The target was a transcriptional regulator from Bacillota, possibly a single domain of it.

Target sequence: MKNTYELFTLIGKNMKSIRKDIIGKSQEKMAEDTDMSRSFISHIESPNVDTGISLDTLFFLAQKYNFDIRKFFDGYENLMDNDKDAK

Starting minibinder: NKKKELTEEELEELLDELAEDESEEAAKRAAEILAASGEETAERFMRKLGKRKGLSSKISLLVAMYFYTLLTQ

Folding the sequences together gives this model.
């Protein structure tokens, strides 16, 4: 019923934007910079399944690339404003 | 005098409660407690939350979402 999948989707969408617009790197280059697999980054950005990204990973990325961790939650209002319940 | 500086024991109890009840309601309650606490204490908890083994990513991210959005209300 509730939107746990949508939380992961929100974070993944924002991570893709952050990677492209703030970090400015491909998935492969970012994987090298962070010692993550490219496959892991791809799953985070396109979470058709539970990706399991950790809060610690969000802190790590925000600190490493010097941006506000809150950016991972941009657009959270759509999860709370019941636009999904209208269906 | 109304500062809500949580002790280390209270922070660990909150983490234990989240590990036992991974509901959205528990996450929101935790976030409200943290929003009422001092900034340093909340930051320490959020880092503990992110490093706590055995917690699902779901519950830790729900706490983070509620906490950071409460700061904007």
């Amino acid at each position: 019923m509730k939107n746990t999948y949508e939380l992961f989707t929100l974070i993944g969408k924002n991570m893709k934007s952050i990677r492209k617009d703030i970090i400015g790197k491909s998935q492969e280059k970012m994987a090298e910079d962070t010692d993550m697999s490219r496959s892991f980054i791809s799953h985070i950005e396109s979470p058709n399944v539970d990706t399991g990204i950790s809060l610690d990973t969000l802190f790590f990325l925000a600190q490493k690339y010097n941006f506000d961790i809150r950016k991972f939650f941009d657009g959270y209002e759509n999860l709370m404003d019941n636009d999904k319940d209208a269906k | 005098n109304k500062k809500k500086e949580l002790t280390e024991e209270e922070l660990e109890e909150l983490l234990d409660e989240l590990a036992e009840d991974e509901s959205e309601e528990a996450a929101k309650r935790a976030a409200e407690i943290l929003a009422a606490s001092g900034e340093e204490t909340a930051e320490r908890f959020m880092r503990k939350l992110g490093k706590r083994k055995g917690l699902s990513s779901k519950i830790s991210l729900l706490v983070a979402m509620y906490f950071y959005t409460l700061l904007t209300q």

All structures and outcomes here come from computation, and no affinity was measured.

The first mutant, M46->L, left predicted binding about the same. In the binder's third helix, methionine had rested against the target's F59, and leucine reached the target's L55 as well. However, the binder's L49 lost its contact with L55, so the gain may have been only a trade. The starting design remained the current lead.

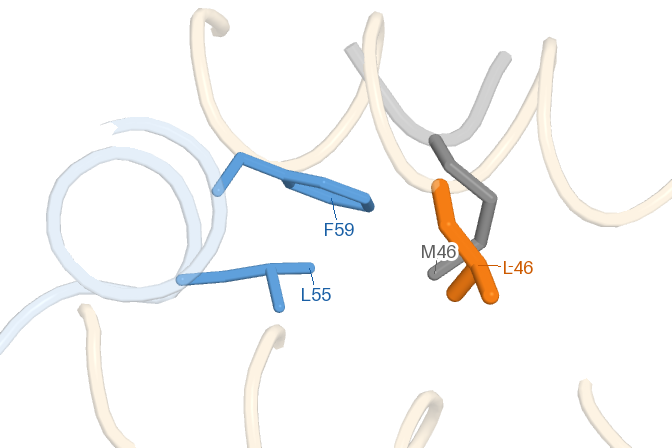
The binder's M46->L beside target L55 and F59, with the old side chain gray, the new one orange and target residues blue. Dashes in these pictures mark polar contacts in a single prediction; the text goes by what most predictions agree on, which may be fewer bonds.

With Y68->Q, predicted binding was much weaker. This tyrosine in the binder's fourth helix had lain against the target's I69, R70 and F73. Glutamine kept the last two and reached target Y76, but lost I69. A flexible, polar amide was probably a poor substitute for a broad ring on this largely hydrophobic patch.

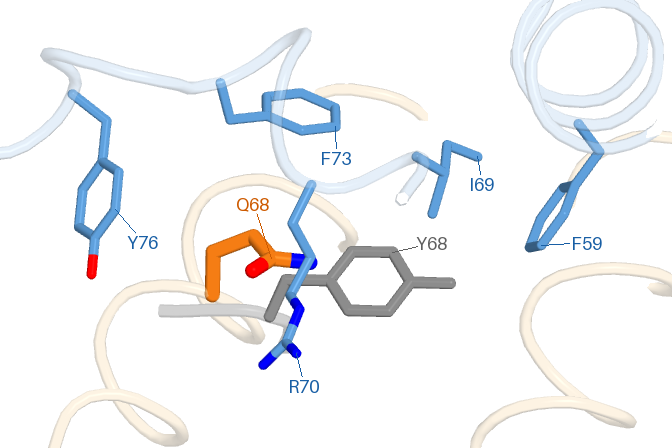
Y68->Q with target I69, R70, F73 and Y76.

Predicted binding also fell sharply for M46->K + A64->P + M65->K + Y68->S, which could not be placed on the target with confidence. The original residues had met target side chains including L7, L55, F59 and F73. Putting charges on hydrophobic surface, inserting a helix-breaking proline and removing the tyrosine ring could each have done harm, and the mutant did not separate them.

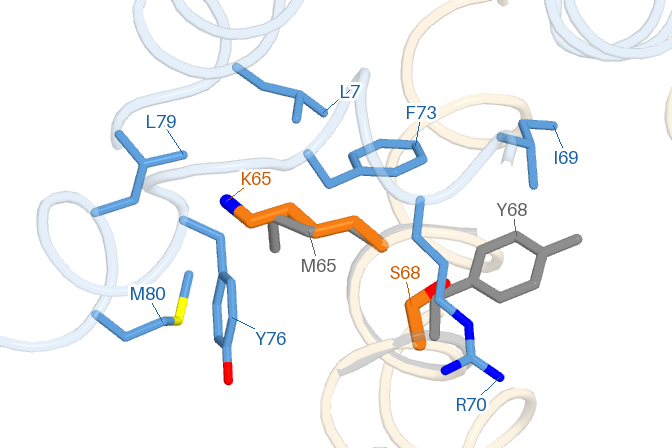
M65->K and Y68->S, overlaid on the earlier design's pose, near target L7, I69, R70 and F73.

L61->Y weakened predicted binding. The leucine, in the binder's fourth helix, had nestled among the target's L7, F8, I11, L55 and L58. Tyrosine kept them all and added a hydrogen bond to the target's I53 backbone, but the salt bridge from binder K51 to target D56 disappeared as other contacts shifted. The larger ring may have changed how the binder sat, at a cost the new contacts did not repay.

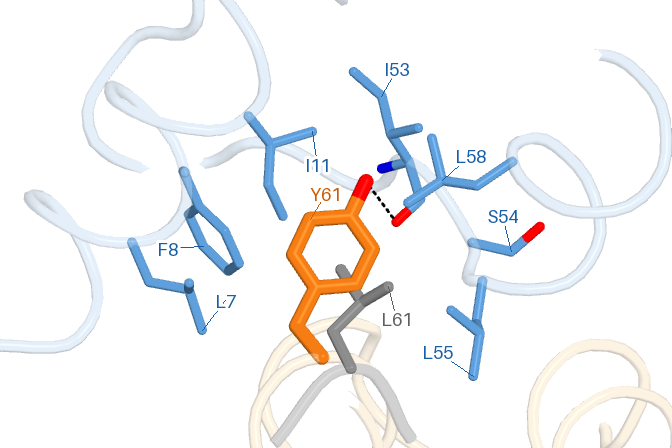
L61->Y among target L7, F8, I11, I53, L55 and L58.

M65->G gave stronger predicted binding and became the current lead. Methionine in the fourth helix had leaned on the target's L7 and F73, whereas glycine only grazed F73 and Y76. Nearby, binder Y66 gained target Y76, and binder T69 moved from Y76 to the target's E77 and M80. Glycine usually destabilizes a helix, but removing bulk here may have let the neighbors settle more favorably.

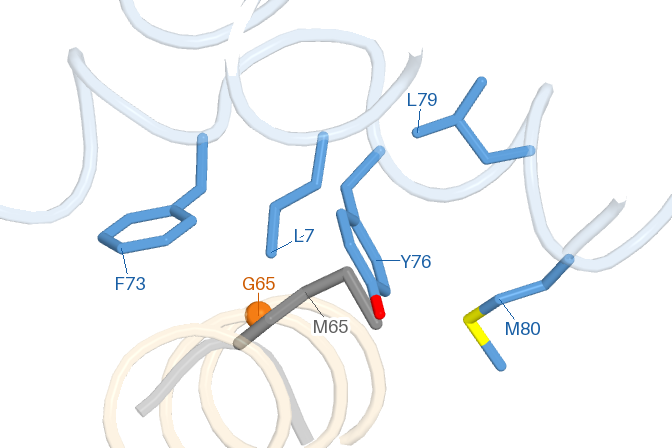
M65->G with target L7, F73, Y76 and M80.

Repeated on the G65 background, M46->L again left predicted binding essentially unchanged. Leucine touched both L55 and F59 on the target, and binder L49 again let go of L55. A salt bridge appeared between binder E39 and target R70 without an evident benefit. The swap was not kept.

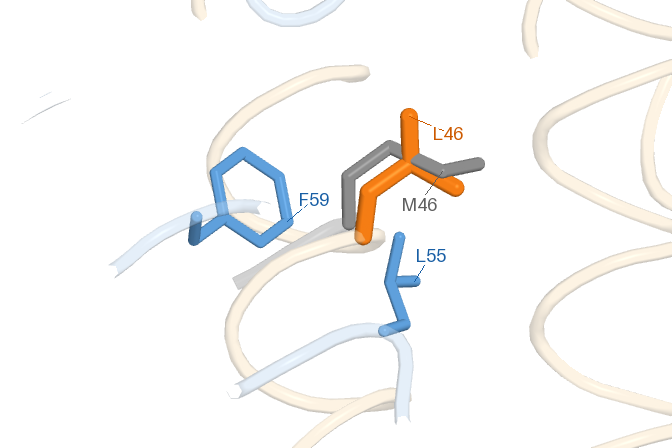
M46->L against target L55 and F59.

For G50->Y + S57->A + L61->W + Y68->G, predicted binding was far weaker, and no reliable pose emerged. The swaps put large rings beside the target's L55 and D56 and in the leucine's pocket, removed a serine that had hydrogen-bonded to the target's G52 backbone, and stripped away the ring at 68. Both crowding and lost packing were plausible causes.

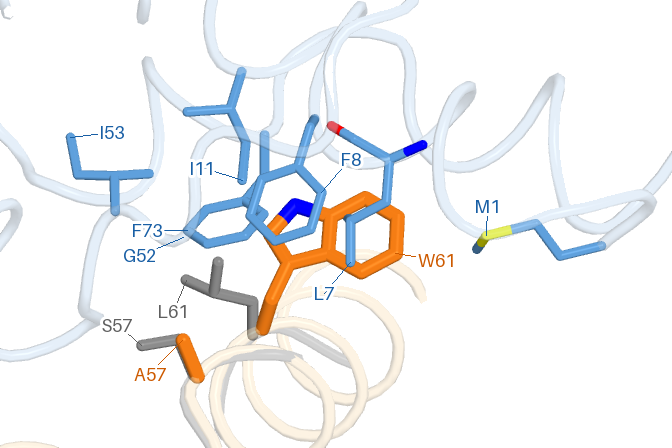
L61->W and S57->A, overlaid on the earlier design's pose, near target L7, F8, I11 and G52.

The single swap S60->F made predicted binding much weaker and left the binder's placement uncertain. The small serine in the fourth helix had sat directly against the target's L55. Phenylalanine might seem a natural partner for leucine, but there was probably no room for its ring between the chains.

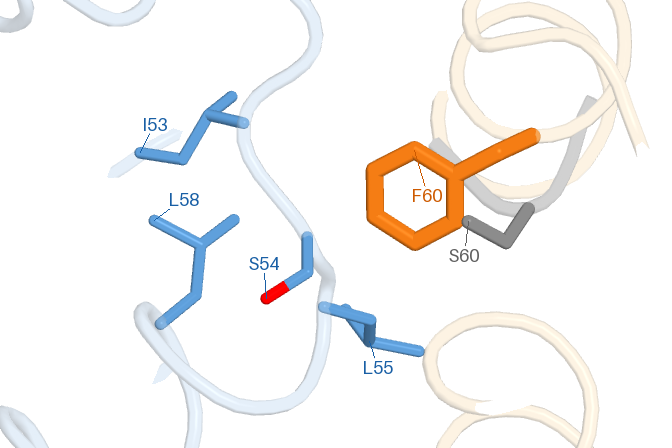
S60->F with target I53, S54, L55 and L58.

Y66->F made little difference to predicted binding, and the current lead stood. Both rings, projecting from the fourth helix, lay against the target's Y76 and M80. The tyrosine hydroxyl therefore appeared dispensable, with the ring supplying the contact.

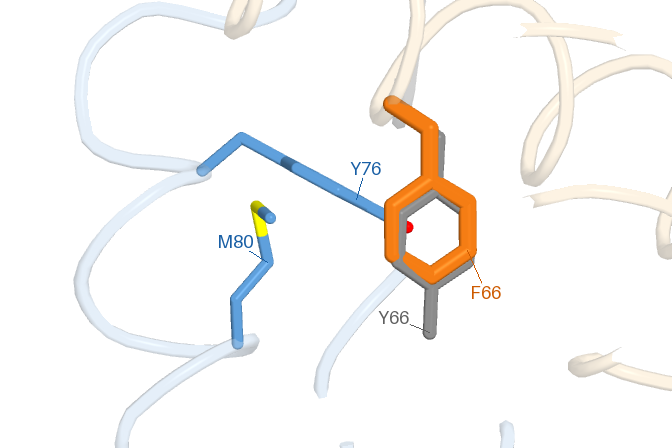
Y66->F against target Y76 and M80.

Predicted binding held steady with E24->Q, which was not adopted either. Glutamate in the binder's second helix had only brushed the target's M1, while glutamine packed against it and hydrogen-bonded to its backbone. A bond to an exposed chain end may be worth little, since water competes for the same groups.

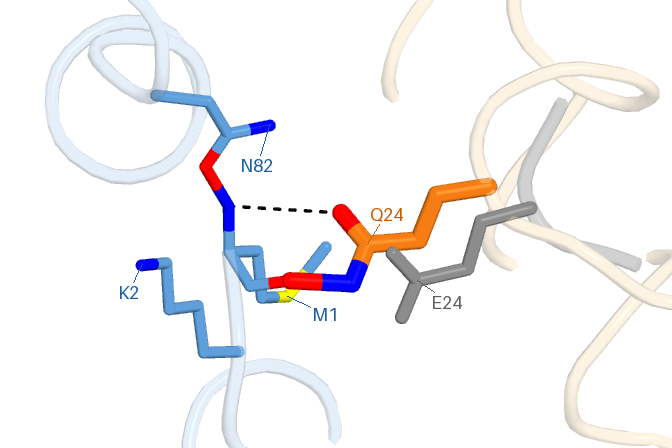
E24->Q near target M1 and K2.

The mutant L15->A + G50->D + S60->T + L61->I had weaker predicted binding. Binder position 15 made no lasting target contact, and T60 still met the target's L55, but I61 lost target I11. D50 hydrogen-bonded to the backbone of target L55 and D56 while bringing its negative charge close to D56, and the salt bridge from binder K51 vanished. Repulsion or poorer pocket filling could have been responsible.

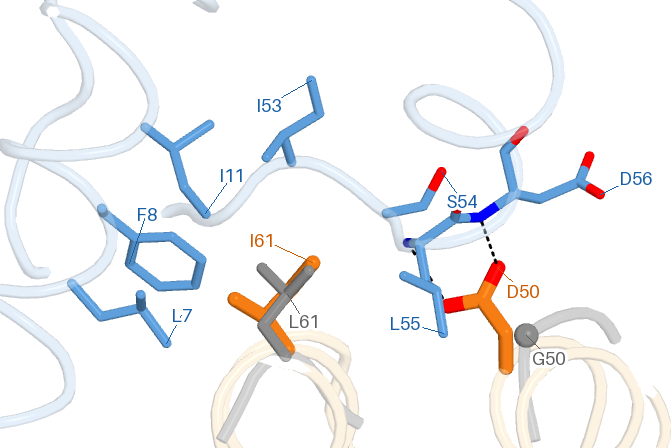
L61->I and G50->D with target L7, F8, I11, L55 and D56.

K51->A + L61->F + L62->W + A64->E caused a large drop in predicted binding, with no dependable model of the complex. It removed the lysine that paired with target D56, enlarged both leucines facing target L7, and put a charge where alanine had met target L55 and F73. No single swap could be blamed.

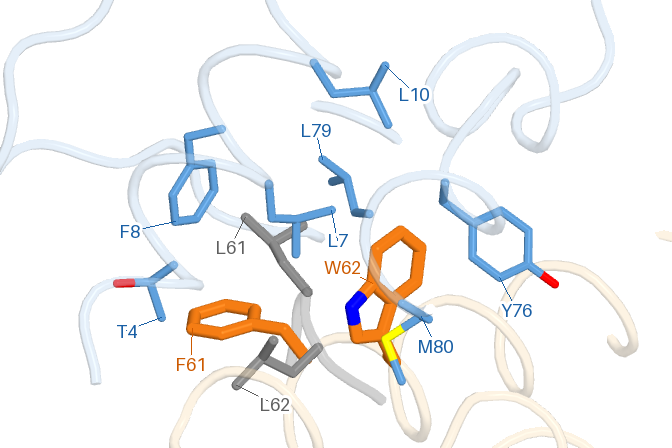
L61->F and L62->W near target T4, L7 and F8.

On its own, L61->I made predicted binding weaker. Isoleucine retained the target's L7, F8, I11 and L55 but no longer reached I53 or L58, and binder S57 lost its hydrogen bond to target G52. The two side chains have the same size, but isoleucine branches closer to the backbone. Together with the tyrosine result, this suggested a pocket that was selective for shape.

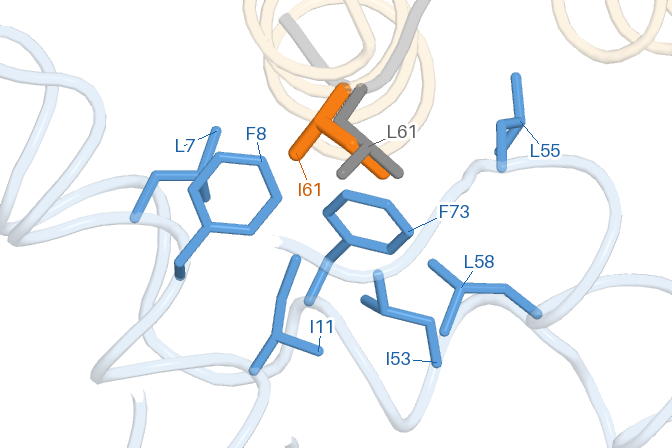
L61->I among target L7, F8, I11, I53, L55 and L58.

Predicted binding was far weaker after Y68->A. Alanine touched only the target's F73, giving up I69 and R70. Since both a polar amide and a small nonpolar group had fared badly here, the breadth of the aromatic ring seemed to be what counted.

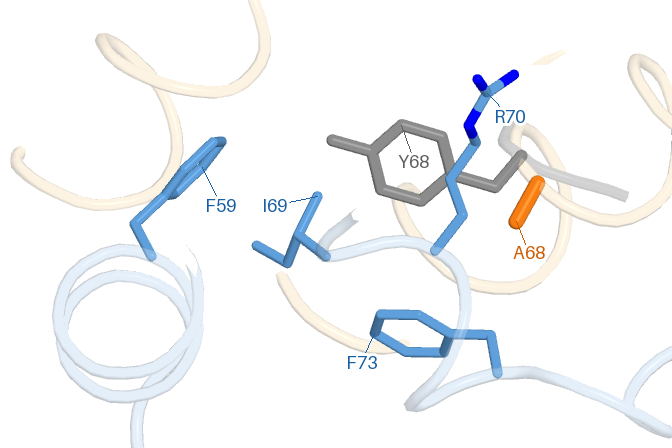
Y68->A with target I69, R70 and F73.

G50->N + S57->I + L61->I + L71->W also left predicted binding much weaker. N50 hydrogen-bonded to the target's D56, but binder K51 lost its salt bridge there. I57 traded the bond to target G52 for contact with F8 and S54, I61 again missed target I53 and L58, and W71, like the leucine before it, only skimmed target R70. The fall exceeded that of L61->I alone, implying a further cost among the other swaps.

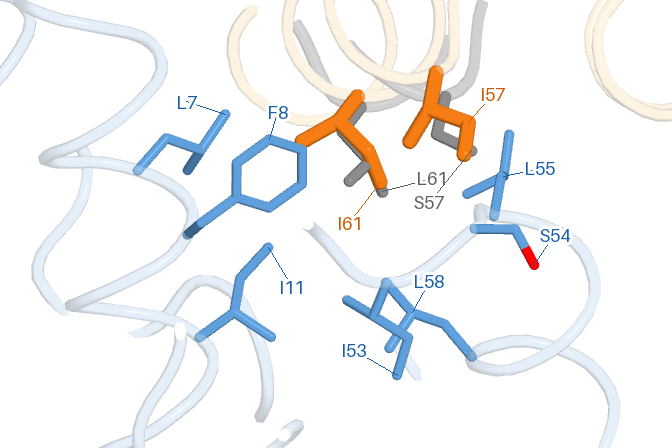
L61->I and S57->I near target F8, I53, S54 and L58.

With M46->L + S57->R + L61->E + Q73->N, predicted binding dropped steeply. R57 preserved the backbone bond to the target's G52, L46 touched target L55 and F59 as before, and binder position 73 stayed clear of the interface. E61 lost the target's L7, L55 and L58. A carboxylate in that hydrophobic pocket was the likeliest cause, although it was not tested alone.

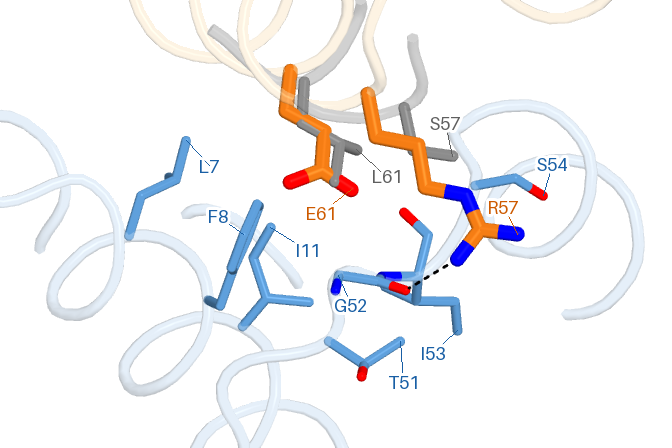
L61->E and S57->R with target L7, F8, I11, G52 and S54.

A35->K + A42->G + M46->L + L71->I strengthened predicted binding, and this mutant became the current lead. Binder positions 35 and 42 had no steady target contact before or after, and position 71 still barely reached target R70. L46 spanned target L55 and F59 as binder L49 left L55, while binder E39 paired with target R70 and binder E43 met F59. The third helix may have seated better, but M46->L alone had produced most of these changes without benefit, so the contacts did not fully explain the gain.

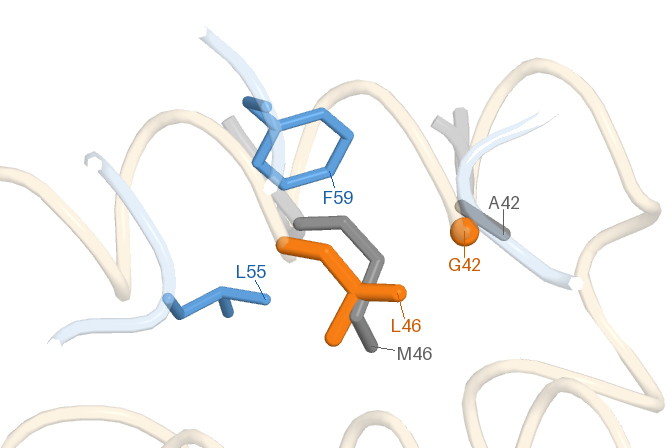
M46->L and A42->G with target L55 and F59.

That design was the best overall, carrying A35->K + A42->G + M46->L + M65->G + L71->I. Its predicted binding was stronger than the starting design's, and its interface was modelled with confidence.

Final minibinder: NKKKELTEEELEELLDELAEDESEEAAKRAAEILKASGEETGERFLRKLGKRKGLSSKISLLVAGYFYTLITQ

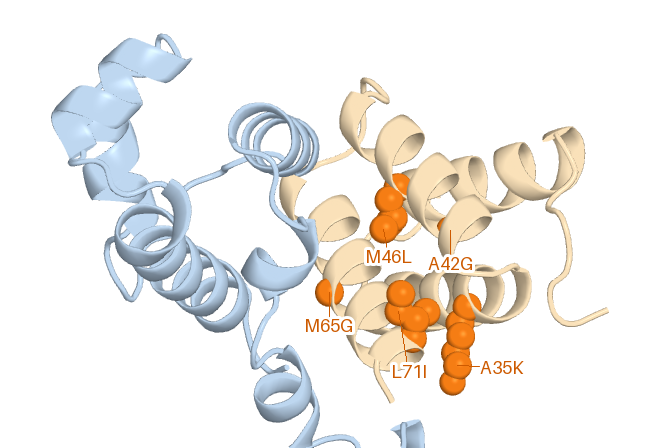
The final complex, with the target pale blue, the binder pale orange and side chains that differ from the start as orange spheres.

The predictions favored a binder whose fourth helix fitted closely against the target's hydrophobic surface. Two binder positions stood out: leucine at 61, in the pocket formed by target L7, F8, I11, I53, L55 and L58, and tyrosine at 68, across target I69, R70 and F73. Between them, the predictions favored little bulk, with serine at 60 and glycine at 65. Alanine at 64 was retained, though never varied alone. Either tyrosine or phenylalanine served at 66 against target Y76 and M80, as did methionine or leucine at 46 against target F59.

Around this core, the best model kept binder S57 bonded to the target's G52 backbone and paired binder K51 with target D56 and binder E39 with target R70, although their separate worth was not established. The predictions argued against reshaping the leucine at 61, removing the ring at 68 or adding one at 60. Less directly, from combined swaps, they also argued against charges on the hydrophobic face and an acid beside target D56.